A binder for the nascent polypeptide-associated complex protein of Picrophilus torridus faces a mixed chemical problem. The site offers a strand edge with free backbone hydrogen-bonding groups, a sheet where greasy and polar side chains sit together, and a helix rich in methionine. One 87-residue minibinder has to fit against them all.

The target: MNPREIRRMMAQMGIKSTEMSDVKQVIFKGKDKDYIIDNASVTMIEAQGQKTFQVLGNLREVKKEVEQYSEDDIKLVMEQAKVTREKAIEALKAANGEPAQAILNLTS

The starting binder: SSESDEEIIEELLELIKKSSELQKKPKGKPGVTVIPKKFANMSEKVIERLVELAKENGVVNAAYPIFIFLLVDRVELLEKVEKKFKQ

Folding the sequences together gives this model.
Amino acid sequence: MNPREIRRMMAQMGIKSTEMSDVKQVIFKGKDKDYIIDNASVTMIEAQGQKTFQVLGNLREVKKEVEQYSEDDIKLVMEQAKVTREKAIEALKAANGEPAQAILNLTS
Amino acid sequence: SSESDEEIIEELLELIKKSSELQKKPKGKPGVTVIPKKFANMSEKVIERLVELAKENGVVNAAYPIFIFLLVDRVELLEKVEKKFKQ
Repeated sequence: MNPREIRRMMAQMGIKSTEMSDVKQVIFKGKDKDYIIDNASVTMIEAQGQKTFQVLGNLREVKKEVEQYSEDDIKLVMEQAKVTREKAIEALKAANGEPAQAILNLTS
Repeated sequence: SSESDEEIIEELLELIKKSSELQKKPKGKPGVTVIPKKFANMSEKVIERLVELAKENGVVNAAYPIFIFLLVDRVELLEKVEKKFKQ
């Protein structure tokens, strides 16, 4: 069945669908964790004046660490010590939130 | 171990019911339904039973777009589902 026939079937039920073929990933940003769907197929459904989204894919959860340090401090450590964000946060923890000490610990 | 037909039916029917409730909410944030890929490979018997249950539970408007989405590559089965929903 081609896309045109599918749209006609949906229209007979009063449903408009729009394939979002350029969307390949969906991320739901939660308070304590993110929910990620890789290789997603996404369709927007409009029925009775309401928009809903259908996402075909498998969901995985990624826990977020509670950030206790400013974004500016994290970026400074990343740039000066040439480390990943995760490493910069670890070093800030060890340095009691002091970026200069974190950088020194990572570069000595 | 693999899920039984009854477990698959119960799981997808609950997902359809939740999608139906999202469609009834006042305007605001768009509703989102996430459909696991495992449902794309359901047997014809399971699909036919789900069609019956969707009609019995009054959730055809939520079920139909989900079945079209899942069955896009199984045209003969999709045509059967369409006919059953129109009965």

All structures and binding changes here are computed predictions, not measurements.

At the start, the binder's strand pairs with target Phe53, Val55 and Gly57. Its third helix lies against the target's sheet and helix, and its fourth runs along the target's N-terminal end. Each mutant is made from the running best and compared with it.

## Mutant 1: F69E

The F69E variant should bind more tightly than the starting design, by prediction. In the binder's third helix, Phe69 rests against target Ser41, Gln54, Val55 and Leu56. Glu69 keeps the Leu56 contact and hydrogen-bonds to Ser41 and Thr43. These hydroxyl-bearing residues probably prefer a carboxylate to a ring that covers polar surface without satisfying it. This becomes the running best.

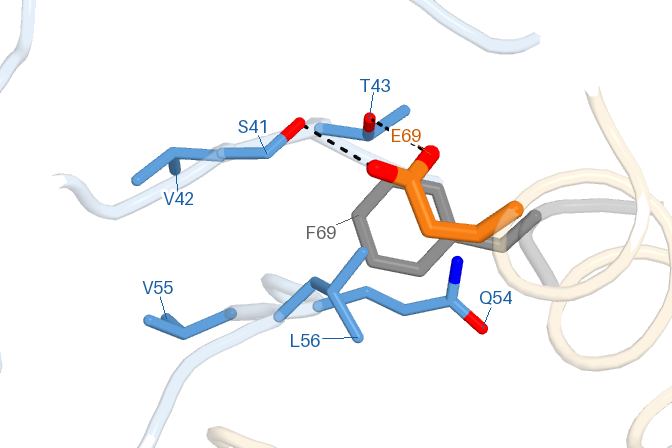
F69E beside target Ser41, Thr43 and Leu56, with the old side chain gray, the new one orange and target residues blue. Each close-up shows one of several predicted models, with close polar atoms joined by dashes; a bond that most other predictions lack is treated as absent in the text.

## Mutant 2: Y64M, V72K, E76D, E79M

Variant Y64M/V72K/E76D/E79M is predicted to preserve affinity. On the third helix, Met64 keeps the tyrosine's contact with target Met13 but trades Met9 for Ile15. On the fourth, position 79 shifts from target Met1 to Met9. The binder's loop residue Lys72 only grazes the target, and Asp76 finds no lasting partner. Contacts move around without evident gain, and the mutations are set aside.

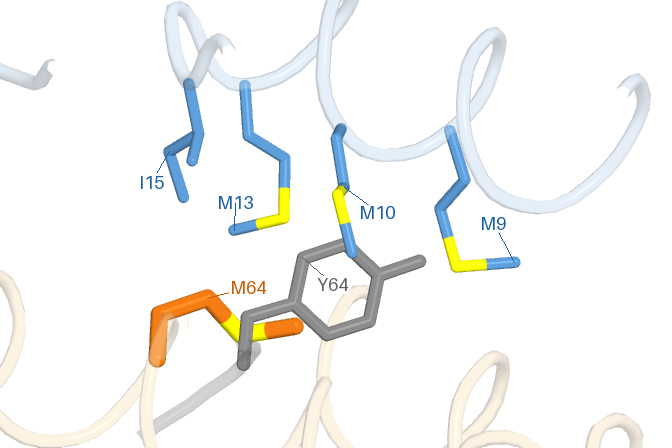
Y64M near target Met9, Met10, Met13 and Ile15.

## Mutant 3: Q23F, V60E

Consider Q23F with V60E, which is expected to improve binding. Gln23, on the binder's first helix, only skims the target, whereas Phe23 settles against target Ile45, Ala47 and Thr52. Binder position 60 brushes target Met13 as either valine or glutamate. Burying the ring is a plausible explanation, but the mutations arrive together, so neither can take the credit. Both carry forward.

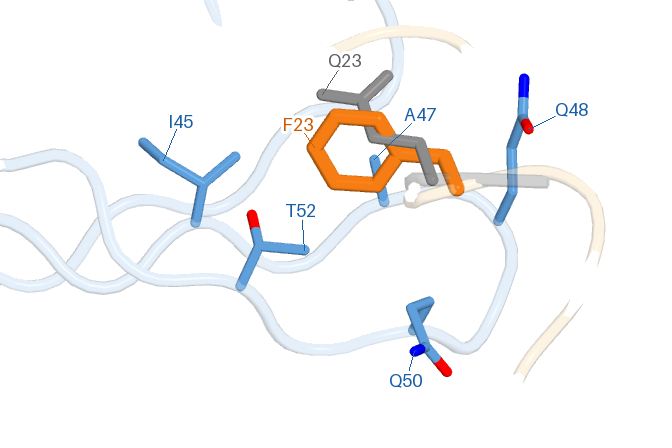
Q23F beside target Ile45, Ala47 and Thr52.

## Mutant 4: P26N, V75D, E79M, E82L

The P26N/V75D/E79M/E82L variant is predicted to bind more tightly than the running best. On the binder's fourth helix, Glu79 has no stable contact, while Met79 reaches target Glu5, Ile6 and Met9. Leu82 extends the old glutamate's contact with target Met9 to Met10 and Met13. Binder Asp75 stays on target Met1, and loop position 26 remains peripheral.

Elsewhere, binder Gly31 gains a backbone hydrogen bond to target Lys51, while Phe23 leaves Ile45 and Ala47. Nonpolar side chains likely suit the methionine-rich helix better than charges do, though no mutation is isolated here and E79M also appears in the neutral mutant 2. All four carry forward.

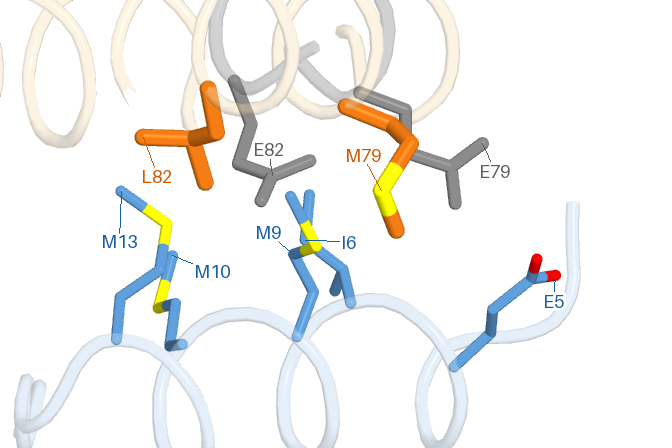
E79M and E82L against target Glu5, Ile6, Met9, Met10 and Met13, with the old binder laid onto the new pose.

## Mutant 5: F23Q, N26E, G31F, K37E

Variant F23Q/N26E/G31F/K37E is computed as probably affinity-lowering. Binder Gln23 gives up target Thr52, which Phe31 now touches while keeping its strand pairing. The backbone of Glu26 bonds to target Gln50. In the loop after the binder's strand, Glu37 loses the lysine's hydrogen bond to the target's Asn39 backbone and its contact with Leu56. That may be the cost, since a carboxylate cannot donate to a backbone carbonyl. The running best stands.

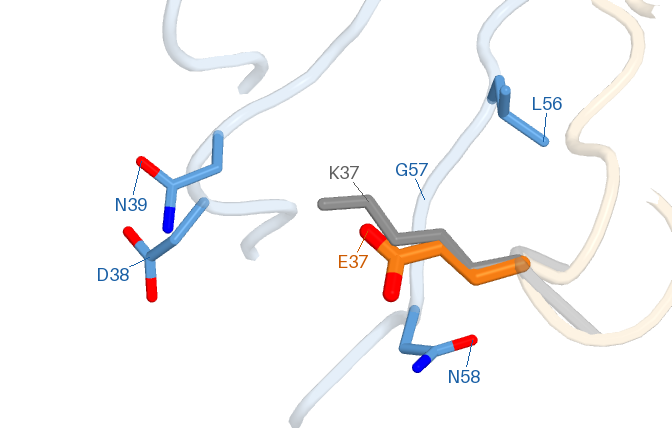
K37E near target Asn39, Leu56, Gly57 and Asn58.

## Mutant 6: Y64M, E76D

Consider Y64M with E76D, which tends to leave predicted binding alone. Binder Met64 touches target Met13 as well as the tyrosine's partner, Ile15. Position 76 exchanges contact with target Met1 for a hydrogen bond to Asn2. Either an aromatic or a flexible nonpolar side chain seems acceptable at 64. Neither mutation is kept.

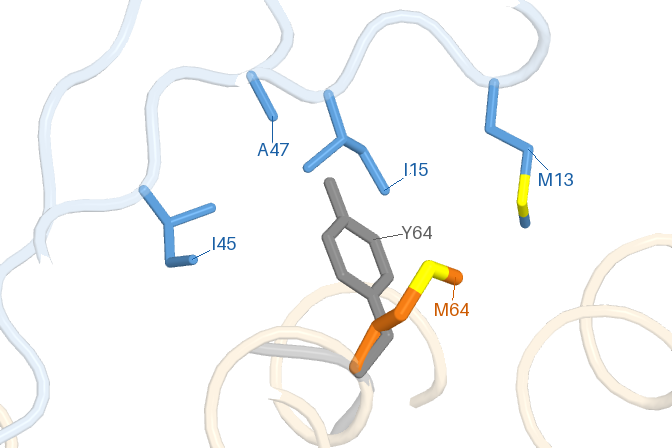
Y64M among target Met13, Ile15, Ile45 and Ala47.

## Mutant 7: D75Q

The D75Q variant is expected to bind about as well as the running best. On the binder's fourth helix, the longer, uncharged glutamine keeps target Met1 and also reaches Ile6. The aspartate's charge appears unimportant, and the added contact brings no clear benefit. Asp75 stays.

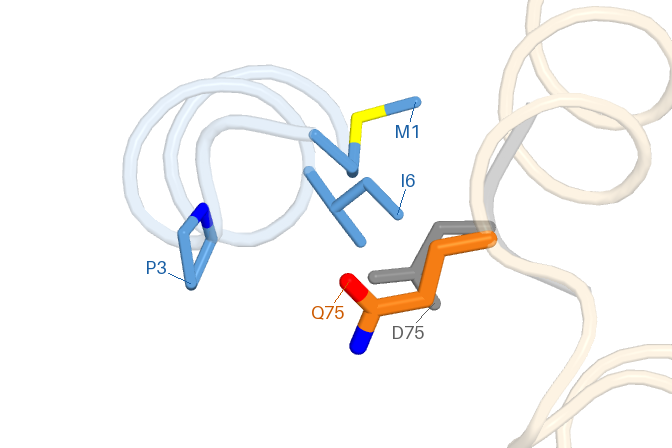
D75Q beside target Met1, Pro3 and Ile6.

## Mutant 8: F23Q, E76D

Variant F23Q/E76D is modelled as affinity-preserving. Binder Gln23 only grazes target Thr52, where the ring sits snugly, and Asp76 remains on target Met1. The ring thus looks dispensable in this background, perhaps because it has already left target Ile45 and Ala47. The running best is unchanged.

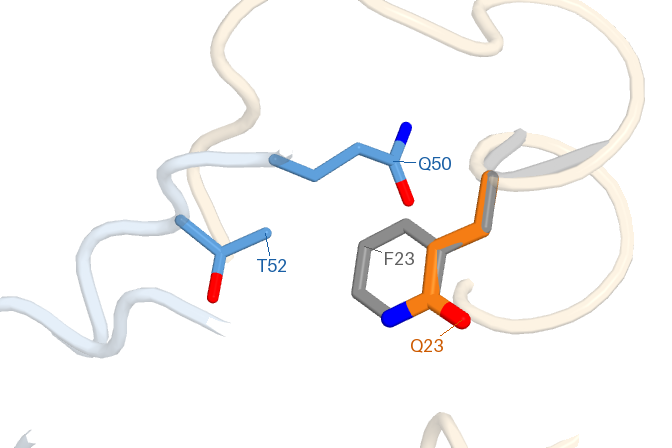
F23Q near target Gln50 and Thr52.

## Mutant 9: T33A

Consider T33A, which leaves computed binding about the same. This binder strand position hydrogen-bonds to target Phe53 and Val55 through its backbone, and alanine does so just as threonine does. The main chain apparently does the work. Thr33 is retained.

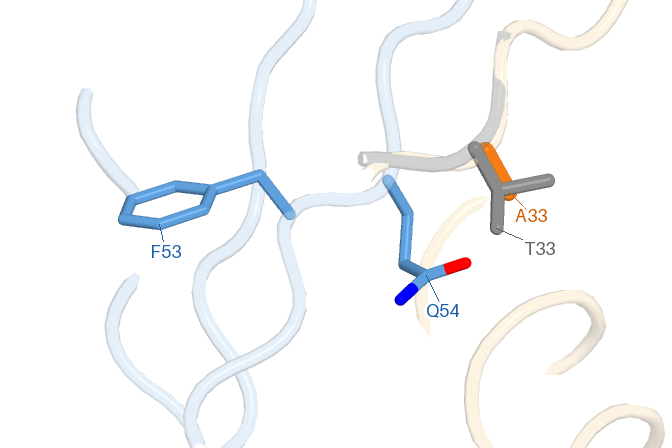
T33A alongside target Phe53 and Gln54.

## Mutant 10: L78M, M79N

The L78M/M79N variant is predicted to bind far less tightly than the running best. On the binder's fourth helix, Leu78 sits against target Ile6, which Met78 hardly reaches. Asn79 loses the methionine's hold on target Glu5, Ile6 and Met9. A short polar amide is probably a poor cover for this greasy patch, although either mutation could contribute. Both are dropped.

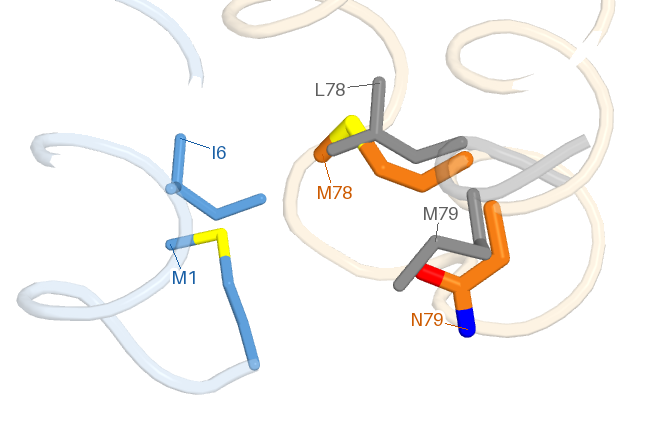
L78M and M79N near target Met1 and Ile6, with the old binder laid onto the new pose.

## Mutant 11: A40F, I66T

Variant A40F/I66T is predicted to lower affinity sharply. In the running best, the binder's loop residue Ala40 touches target Leu56, and Ile66 on the third helix brushes Gln54. The mutant cannot be placed reliably on the target, so its contacts offer no explanation. A bulky ring might crowd the loop, or threonine might weaken the binder's own fold. Neither is kept.

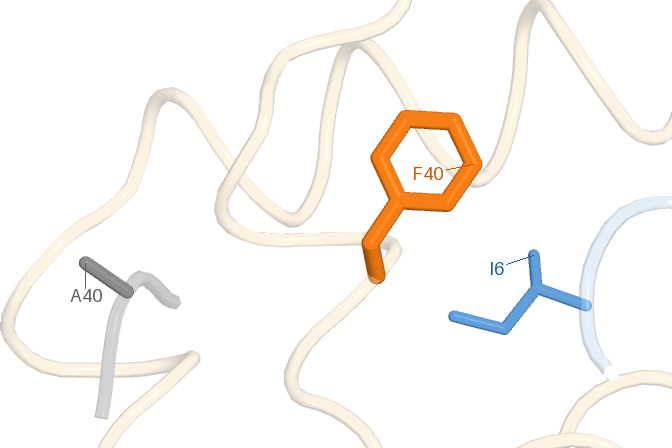
A40F with target Ile6, the old binder laid onto the new pose.

## Mutant 12: P30I, G31F, T33P, E69F

Consider P30I/G31F/T33P/E69F, which greatly worsens predicted binding and leaves no trustworthy bound structure. Proline lacks the backbone NH that threonine or alanine at binder position 33 can offer the target strand. Phe69 cannot make the glutamate's hydrogen bonds to target Ser41 and Thr43. Both are reasonable suspects, though the mutations at binder Pro30 and Gly31, beside target Lys51, may contribute. The running best stands.

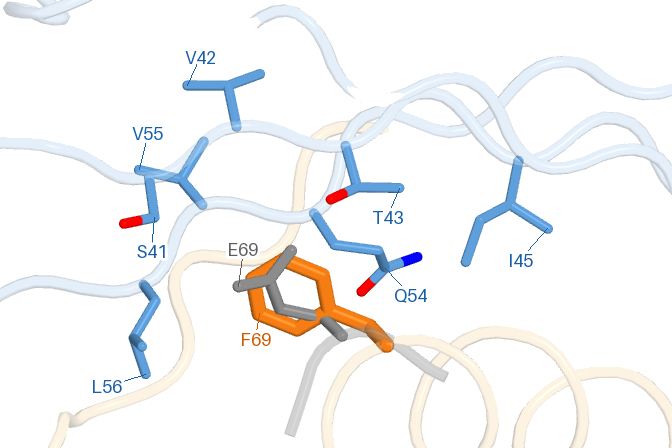
E69F with target Ser41, Thr43, Gln54 and Leu56.

## Mutant 13: A63E, P65K, E69F, D75Q

The A63E/P65K/E69F/D75Q variant is expected to bind much more weakly than the running best, and its placement is uncertain. Besides removing binder Glu69, it puts a long, charged lysine where the compact Pro65 meets target Ile45 and Gln54. Together these may unseat the third helix. Binder Ala63 has no stable contact to lose, and D75Q alone is neutral. Nothing carries forward.

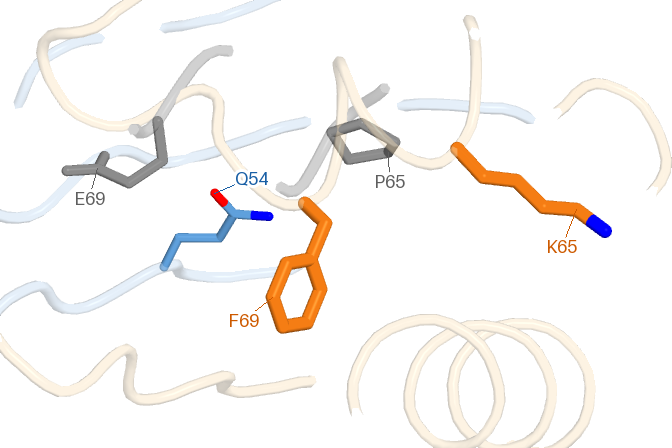
E69F and P65K with target Gln54, the old binder laid onto the new pose.

## Mutant 14: T33P, K37E, E69F, D75Q

Variant T33P/K37E/E69F/D75Q is computed as strongly affinity-lowering, again without a dependable complex. It alters binder residues that hydrogen-bond to the target's strand edge (Thr33), its Asn39 backbone (Lys37), and its Ser41 and Thr43 (Glu69). Disturbing these anchors together is the likely cause, but their shares cannot be separated. This mutant is set aside.

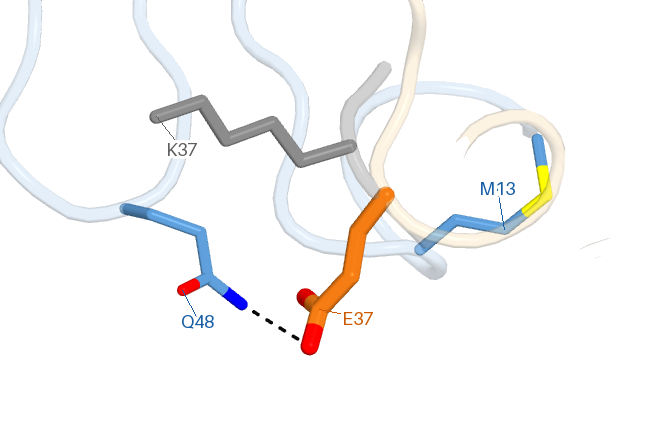
K37E with target Met13 and Gln48, the old binder laid onto the new pose.

## Mutant 15: G31D, I35L

Consider G31D with I35L, which worsens modelled binding. Both binder strand positions keep their backbone pairing, Leu35 still touches target Leu56, and Asp31 adds Thr52. The losses lie elsewhere: binder Lys37, Leu78 and Leu82 part from target Leu56, Ile6 and Met13, respectively, as new contacts form at target Gln50. The binder may sit slightly differently, but the local contacts do not explain the result. Neither mutation is kept.

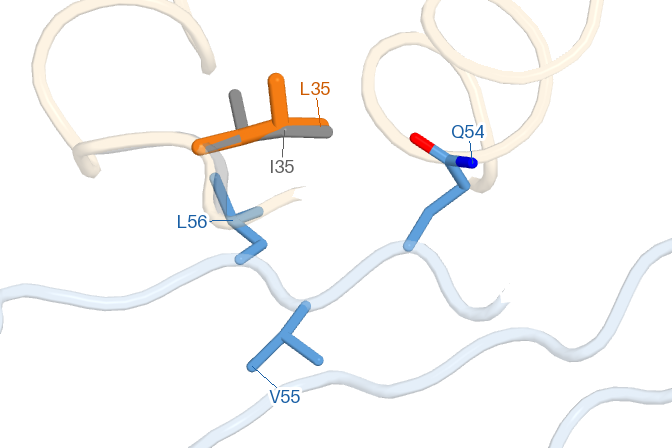
I35L beside target Gln54, Val55 and Leu56.

## What this target wants

The overall best is mutant 4, predicted to bind far better than the start, with a confidently modelled interface. It carries Q23F, P26N, V60E, F69E, V75D, E79M and E82L.

Its sequence: SSESDEEIIEELLELIKKSSELFKKNKGKPGVTVIPKKFANMSEKVIERLVELAKENGVENAAYPIFIELLVDRDELLMKVLKKFKQ

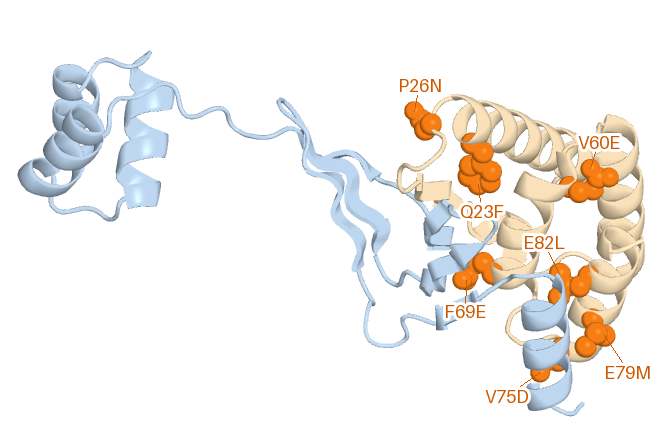
The final complex, with the target pale blue, the binder pale orange and side chains that differ from the start as orange spheres.

The predictions favor a binder strand whose positions 31, 33 and 35 pair with the target's backbone, with Val32 and Val34 against target Phe28 and Lys37 bonding to the Asn39 backbone. On the sheet, they favor a hydrogen-bond acceptor, Glu69, facing target Ser41 and Thr43, the only gain traced to a single mutation. Against the target's helix, they favor nonpolar side chains such as Leu78, Met79 and Leu82.

Binder positions 23, 64, 75 and 76 look more forgiving, and 33 accepts alanine. The predictions argue against phenylalanine at 69. They also warn, from combined mutations only, against proline in the strand, Asp31 with Leu35, glutamate at 37, Phe40 with Thr66, lysine at 65, and Met78 with Asn79.